# Designing a minibinder against a bacterial Fe/B12 periplasmic-binding domain protein

Target sequence: MRIVSLLPSATELLDCLQLGEQLVGVTHECDYPEWVGRLPKVTRTLIPHDASSQQIDALVRERLQTQKALYTLDLPTLEQLRPDWIVTQALCDVCAVAEAEVTAAACSLPGQPSVINLEPMSLADVLATLRLIGERVGIVERAEAVIAGLQARIDAVARRSAAITNRPRGVILEWIDPPFCCGHWSPELMDLAGGIEVIGVAGQPSRTITPEMIAEAKPEFVLIACCGFSLERTRQDLSILRNYPGFADWPATQSGRIYLTDGNAFFSRPGPRLVDSLELLAHALHPDIHPLPANVPAAIRLDG

Starting binder sequence: RYRSIHFYEIDLETLRELVAEFPSLIRPLGEGRPRGGYYSFSYPVGEIQYILIVRMSREEYEEIVRILEAH

Modelled complex:
Amino acid sequence: MRIVSLLPSATELLDCLQLGEQLVGVTHECDYPEWVGRLPKVTRTLIPHDASSQQIDALVRERLQTQKALYTLDLPTLEQLRPDWIVTQALCDVCAVAEAEVTAAACSLPGQPSVINLEPMSLADVLATLRLIGERVGIVERAEAVIAGLQARIDAVARRSAAITNRPRGVILEWIDPPFCCGHWSPELMDLAGGIEVIGVAGQPSRTITPEMIAEAKPEFVLIACCGFSLERTRQDLSILRNYPGFADWPATQSGRIYLTDGNAFFSRPGPRLVDSLELLAHALHPDIHPLPANVPAAIRLDG
Amino acid sequence: RYRSIHFYEIDLETLRELVAEFPSLIRPLGEGRPRGGYYSFSYPVGEIQYILIVRMSREEYEEIVRILEAH
């Protein structure tokens, strides 16, 4: 059985199901587990090299310079890998449209690989995704064991949180300039971890907000988890955050409860590491109630 | 056969410019997601297929399709 993964979260789901030996190709953005970096890449960033009709191609590139490049799909590599399964996920409307066109292209490949399209919007959907993959590829018992392990970790956090009487007013920011509130699964994580998400709405997309809206919400806890950014890259934008109107007046600022994490690894991917994200957030919110597991990195305080 | 597929999200004005310049090369692929208002277009150039994803109204999409079908 030969599987191609088209997104980092799909790669992580396949690995956690112990399908790593069946994984024959990934995208240029797949980086976890570390060993997947050695696999053939079926995509690349849209950096310039194209062969073809020179004048038309040049005019197209000129028109597209200011437009949002998503990615390329390398068809000779995909055909050479001869997948039985292509696993992909769609998180946003544009990504969903791009995935639909990948599915149509897959129908024209030799062997006509089957496509599994995953659209998780909640933590429960991520677990259901593991079940779906397990059913489609014939590893149901393994998938249920993996799901049970993840569910036990979620339940442990929820049980510890049930005793919490003072739940901080929390905000998760998915972008700094402009500020974006959280969405999808992240408000659910805040609730399970023992906080109250005061801006983001579960099951809805993240959205642009204003610094004034954040200040008005009077957050007692803030997590910065910039979509697609490592912790190092996030640090480069912190001066913008500190210059928000009202920043000094946030209860979170005055109490030193502003935290950073790797948004790319922990808050942008609807994969099995969302349970790590829950444990990371829970520990940051209530360190005397929620332990931090040995393999989960701590959120970093902005000023500490 | 295409060597690669290039995916872009573009604005409507850029699409109109491409349609005006290259109407015989662009094919509408339809509505990608009903609730999103996104439509997709194929634009093959040599061994590259460009997939252009555009946020637009259904009326705007039908106008573009009529232009493309005239060519």

The site centres on target strand Lys68–Asp74, which pairs with the binder's first strand. Flanking it are helical surfaces around target Val60 and Val97. All structures and binding outcomes here come from computation, not measurement.

## The flanks of the site

Q: Binder Tyr2 only grazes target Leu75. Does Y2E weaken or strengthen predicted binding?

A: Neither; it holds steady. Glu2 finds no lasting partner, suggesting that this position contributes little. The change is not kept.

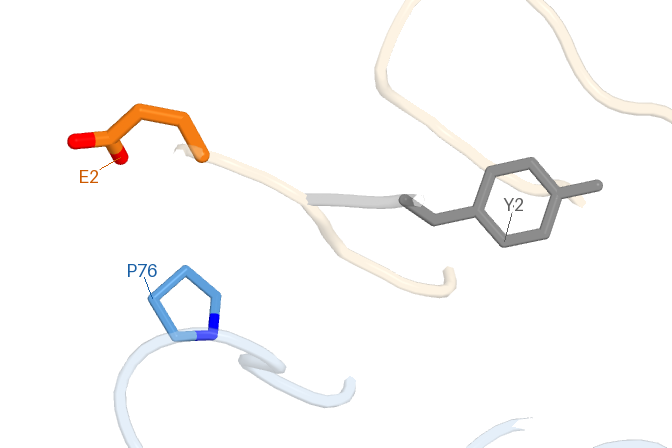
Y2E near target Pro76, with the old binder overlaid on the new pose; old side chains are gray, new ones orange and target residues blue. Each close-up shows one of several predicted models, with close polar atoms joined by dashes; the text follows the consensus of the predictions, so the two can differ.

Q: Binder Ile51, in the third strand, rests against target Glu101. Is predicted binding impaired by I51P?

A: Yes, and Ile51 stays. The variant cannot be placed reliably on the target. Proline lacks a backbone NH and may disrupt the binder's sheet.

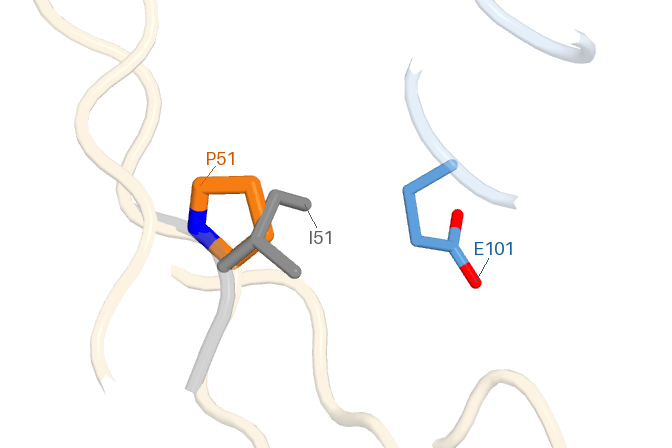
I51P overlaid on the earlier pose, beside target Glu101.

Q: Binder Val45 lies against target Ile56 and Asp57. Estimate whether V45W improves, impairs or maintains binding.

A: It likely maintains predicted binding. Trp45 touches the same residues, so the bulk seems tolerated but unrewarded, even though binder Arg35 gains a salt bridge to target Glu119. Val45 stays.

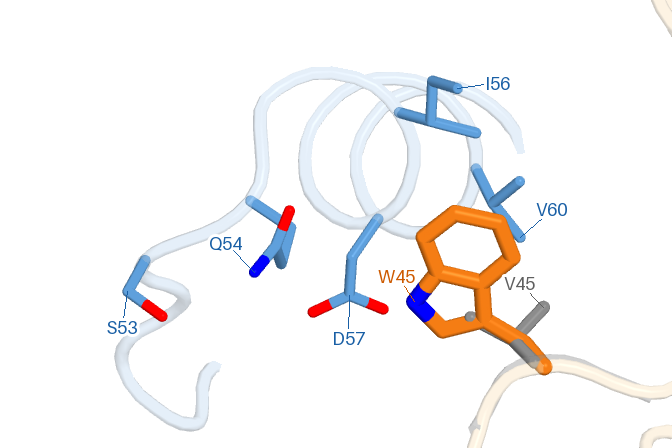
V45W near target Ile56, Asp57 and Val60.

Q: Binder Gly32, in a loop, brushes target Val97. Does G32S weaken or strengthen modelled binding?

A: Neither. Ser32 makes no stable contact. Binder Arg33 gains a hydrogen bond to target Asp93's backbone while binder Phe22 leaves target Leu59, perhaps an even trade. Gly32 stays.

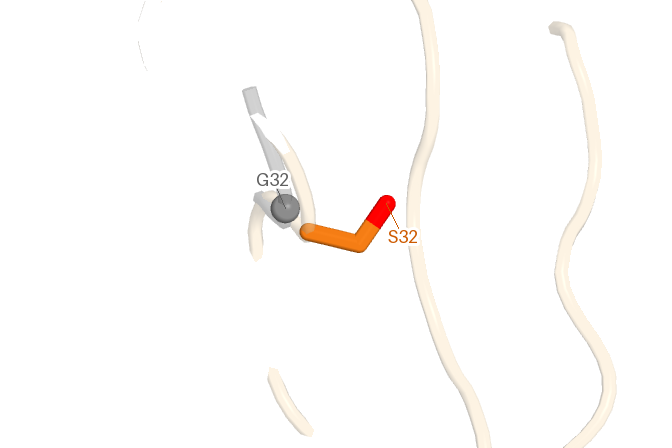
G32S, with the old binder overlaid on the new pose and no target residue close enough to draw.

## Facing target Arg63

Q: Binder Glu17, on the first helix, forms a salt bridge with target Arg63. Is predicted binding impaired by E17L?

A: No, it is preserved. Leu17 leans against Arg63, and that packing may offset the lost charge pair. Glu17 stays.

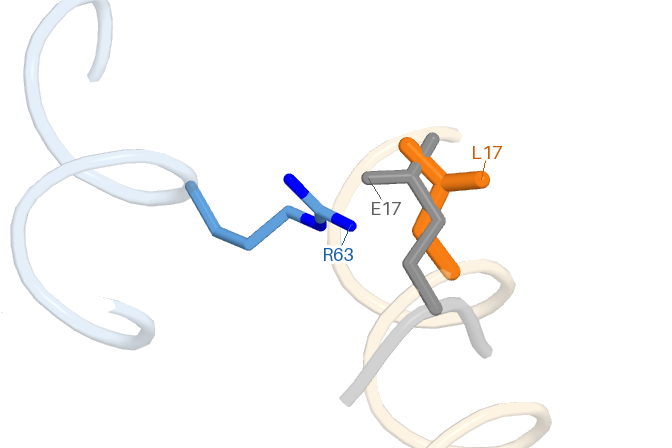
E17L beside target Arg63.

Q: E17K reverses the charge of that same bridging glutamate. Estimate whether it improves, impairs or maintains binding.

A: It likely maintains predicted binding, and is not kept. Lys17 also lies along target Arg63. Both rounds suggest this salt bridge is dispensable, perhaps because binder Glu21 also pairs with Arg63.

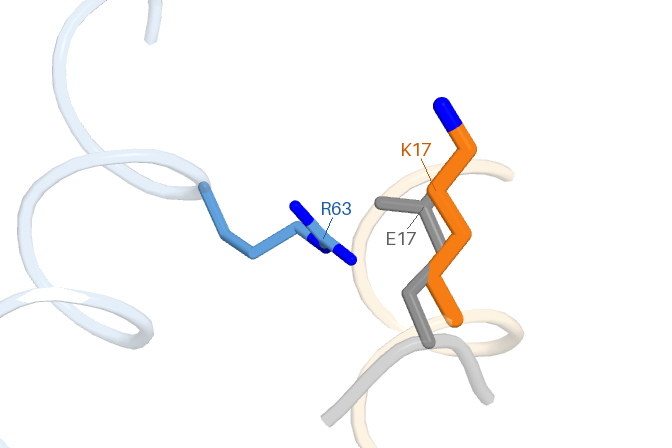
E17K beside target Arg63.

## The paired strand and its neighbours

Q: Binder His6, in the first strand, touches target Leu46 and Thr72. Does H6N weaken or strengthen predicted binding?

A: It strengthens it, and joins the working design. Asn6 keeps the Leu46 contact and hydrogen-bonds to Thr72. A smaller polar side chain probably suits that threonine better.

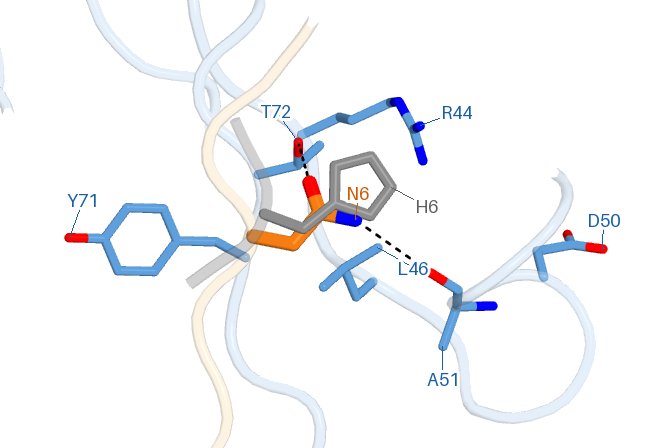
H6N near target Leu46, Tyr71 and Thr72.

Q: Binder Tyr43, in the second strand, sits on target Val60. Is predicted binding impaired by Y43L?

A: Not at all; it is enhanced, and the change is kept. Leu43 still covers Val60, now joined by binder Phe22. Binder Phe7 reaches target Val102, though binder Asp11 loses a hydrogen bond to target Gln67. The smaller hydrophobic side chain may let the surfaces settle closer.

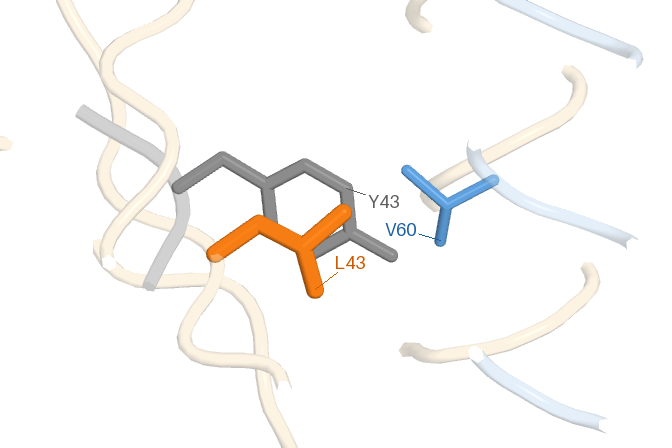
Y43L beside target Val60.

Q: Binder Glu9 pairs its backbone with target Lys68 and touches target Leu70 and Val94. Estimate whether E9L improves, impairs or maintains binding.

A: It likely improves predicted binding, and is carried forward. Leu9 retains those contacts and adds packing against Lys68. This hydrophobic patch probably prefers leucine to a carboxylate. Elsewhere, binder Arg3 engages target Leu46, Ile47 and His49, while binder Glu17's salt bridge lapses.

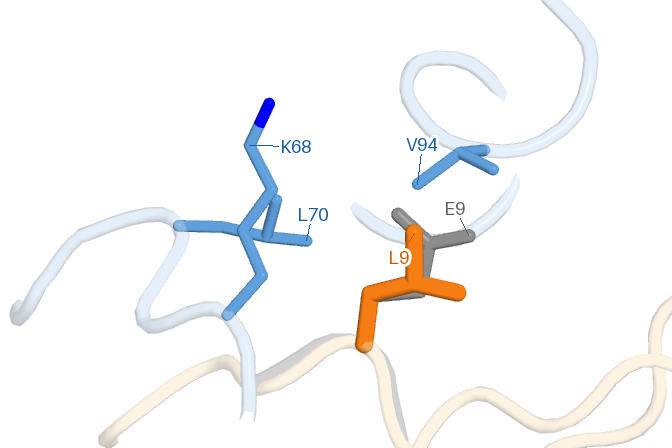
E9L among target Lys68, Leu70 and Val94.

Q: Binder Ser4 touches target Leu46. Does S4L weaken or strengthen modelled binding?

A: It weakens it, and is set aside. Leu4 adds contacts with target Thr72 and Asp74, and binder Glu17's salt bridge returns. However, binder Arg3 loses its hold on target Leu46, Ile47 and His49, which may be the cost.

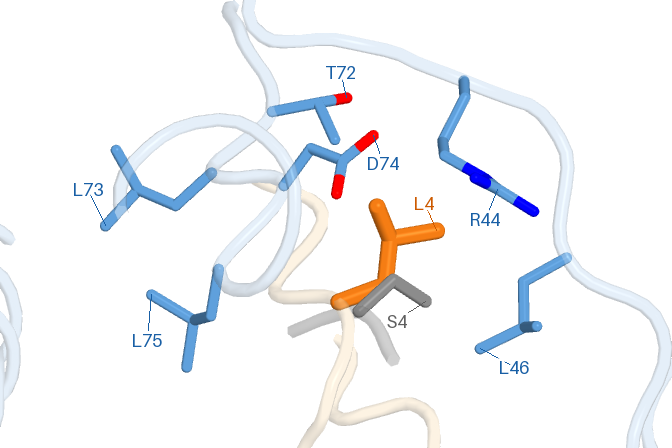
S4L near target Leu46, Thr72 and Asp74.

Q: Binder Ser4 touches target Leu46, binder Asn6 hydrogen-bonds to target Thr72, and binder Glu31 has no lasting partner. Is predicted binding impaired by S4L, N6T and E31S together?

A: No, it is enhanced, and all three enter the working design. Leu4 meets target Pro48, Thr72 and Asp74. Thr6 keeps the hydrogen bond and adds packing against target Ile47, while Ser31 stays unengaged.

Binder Arg3 loses the same contacts as before, so that loss alone cannot explain the previous round. Leu4 seems to depend on its company, possibly the strand-favoring Thr6, but no single change can take the credit.

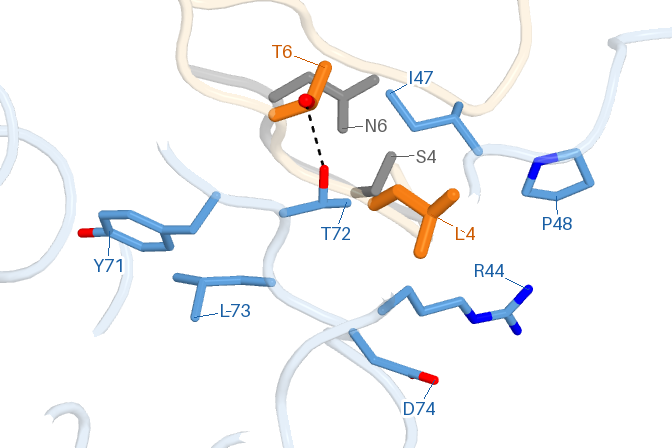
S4L and N6T near target Ile47, Pro48, Thr72 and Asp74.

## Around target Gln67

Q: Binder Ile10 ends the first strand against target Gln67. Estimate whether I10N improves, impairs or maintains binding.

A: It likely impairs predicted binding severely, and no dependable pose emerges. Isoleucine's branched, hydrophobic side chain may brace the strand or the binder's core in a way asparagine cannot. Ile10 stays.

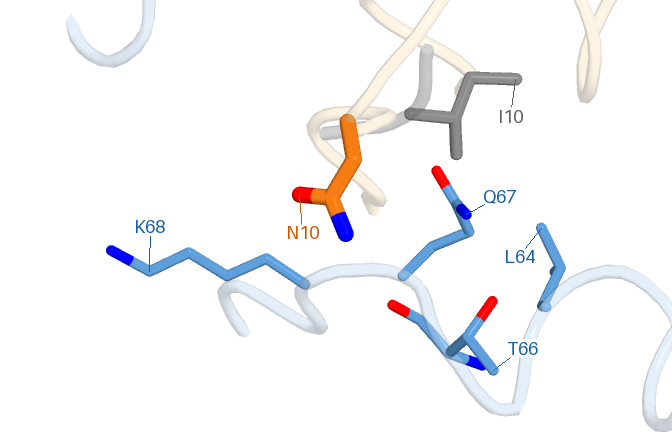
I10N overlaid on the earlier pose, near target Leu64, Gln67 and Lys68.

Q: Binder Ile10 touches target Gln67, binder Leu29 touches target Glu101, and binder Ile53 covers target Val94, Val97 and Ala98. Do I10P, L29V and I53E together weaken or strengthen predicted binding?

A: They weaken it greatly, leaving no reliable pose, and are dropped. Proline in the paired strand and a charge on a hydrophobic patch are both plausible causes, but this round cannot separate the changes.

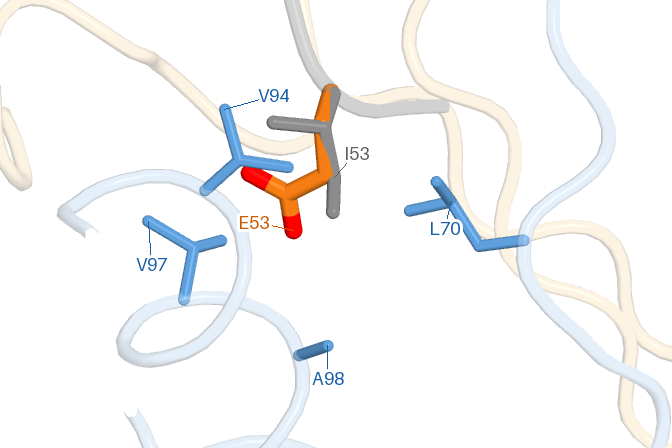
I53E overlaid on the earlier pose, near target Leu70, Val94, Val97 and Ala98.

Q: Binder Tyr8 spans target Leu64, Gln67, Lys68 and Ala69. Is predicted binding impaired by Y8L?

A: Yes, and Tyr8 stays. Leu8 touches target Ile47, Leu64 and Ala69 but misses Gln67 and Lys68, and binder Leu9 loses its backbone pairing with Lys68. The broad ring may help seat this end of the strand.

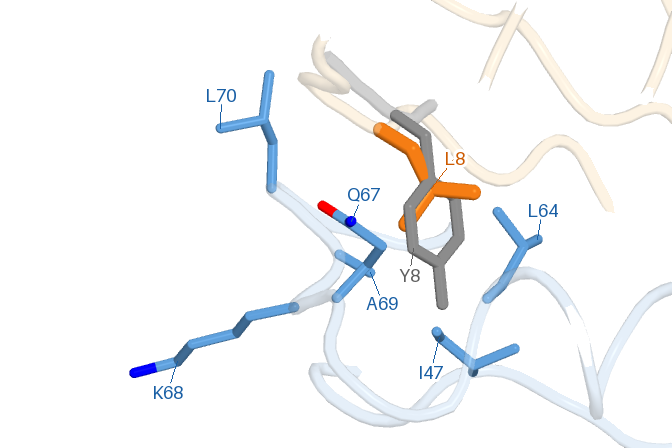
Y8L near target Ile47, Leu64, Gln67 and Ala69.

Q: Y8V replaces that same tyrosine, which spans target Leu64 and Gln67–Ala69, with a small branched residue. Estimate whether it improves, impairs or maintains binding.

A: It likely impairs predicted binding, and is dropped. Val8 reaches only Leu64. Both substitutions suggest that hydrophobicity without the ring's reach is insufficient.

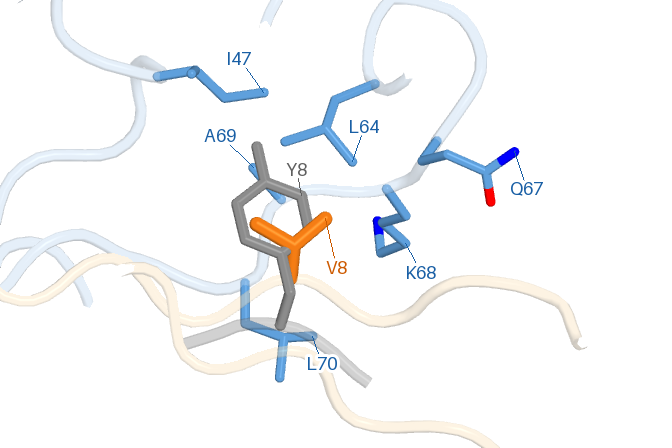
Y8V near target Leu64, Gln67 and Ala69.

## Around target Thr72

Q: Binder Leu4 touches target Pro48, Thr72 and Asp74; binder Thr6 touches target Ile47 and hydrogen-bonds to Thr72; binder Glu17 pairs with target Arg63. Do L4H, T6Y and E17D together weaken or strengthen predicted binding?

A: They weaken it sharply, and none is kept. His4 hydrogen-bonds to target Arg44's backbone, and Tyr6 to target Leu46's backbone and Arg61. The Thr72 hydrogen bond disappears, Asp17 has no lasting partner, and binder Glu47 and Ile48 lose contacts with target Asp50 and Ile47. The rings may displace that target loop, though blame cannot be assigned individually.

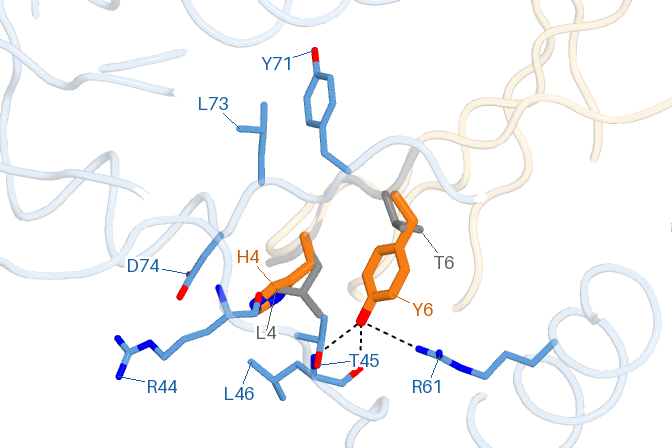
L4H and T6Y near target Arg44, Leu46, Arg61 and Asp74.

## What this target wants

The best design comes from round 11 and carries S4L, H6T, E9L, E31S and Y43L. It is predicted to bind far better than the start, with a confidently modelled interface.

Final binder sequence: RYRLITFYLIDLETLRELVAEFPSLIRPLGSGRPRGGYYSFSLPVGEIQYILIVRMSREEYEEIVRILEAH

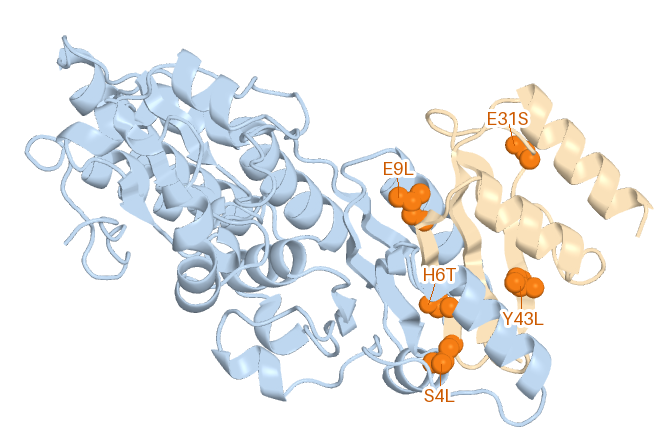
The final complex, with the target pale blue, the binder pale orange and side chains that differ from the start as orange spheres.

The predictions favor a binder whose residues 3, 5, 7 and 9 pair through their backbones with target Lys68–Leu75. Along that strand they favor a small hydrogen-bonding residue at 6 for target Thr72, tyrosine at 8, leucine at 9 for target Leu70 and Val94, and isoleucine at 10. Leucine at 4 is favored only alongside Thr6 and Ser31.

On the flanks, they favor leucine over tyrosine at binder position 43, against target Val60. Binder Phe7 and Ile53 supply hydrophobic packing around target Ala98, although neither is changed on its own. Binder positions 2, 17, 32 and 45 tolerate the single changes tried.

The predictions argue against proline at binder position 51, a smaller aliphatic residue at 8 and asparagine at 10. They also disfavor the combinations that put proline at 10 with a charge at 53, or rings at both 4 and 6.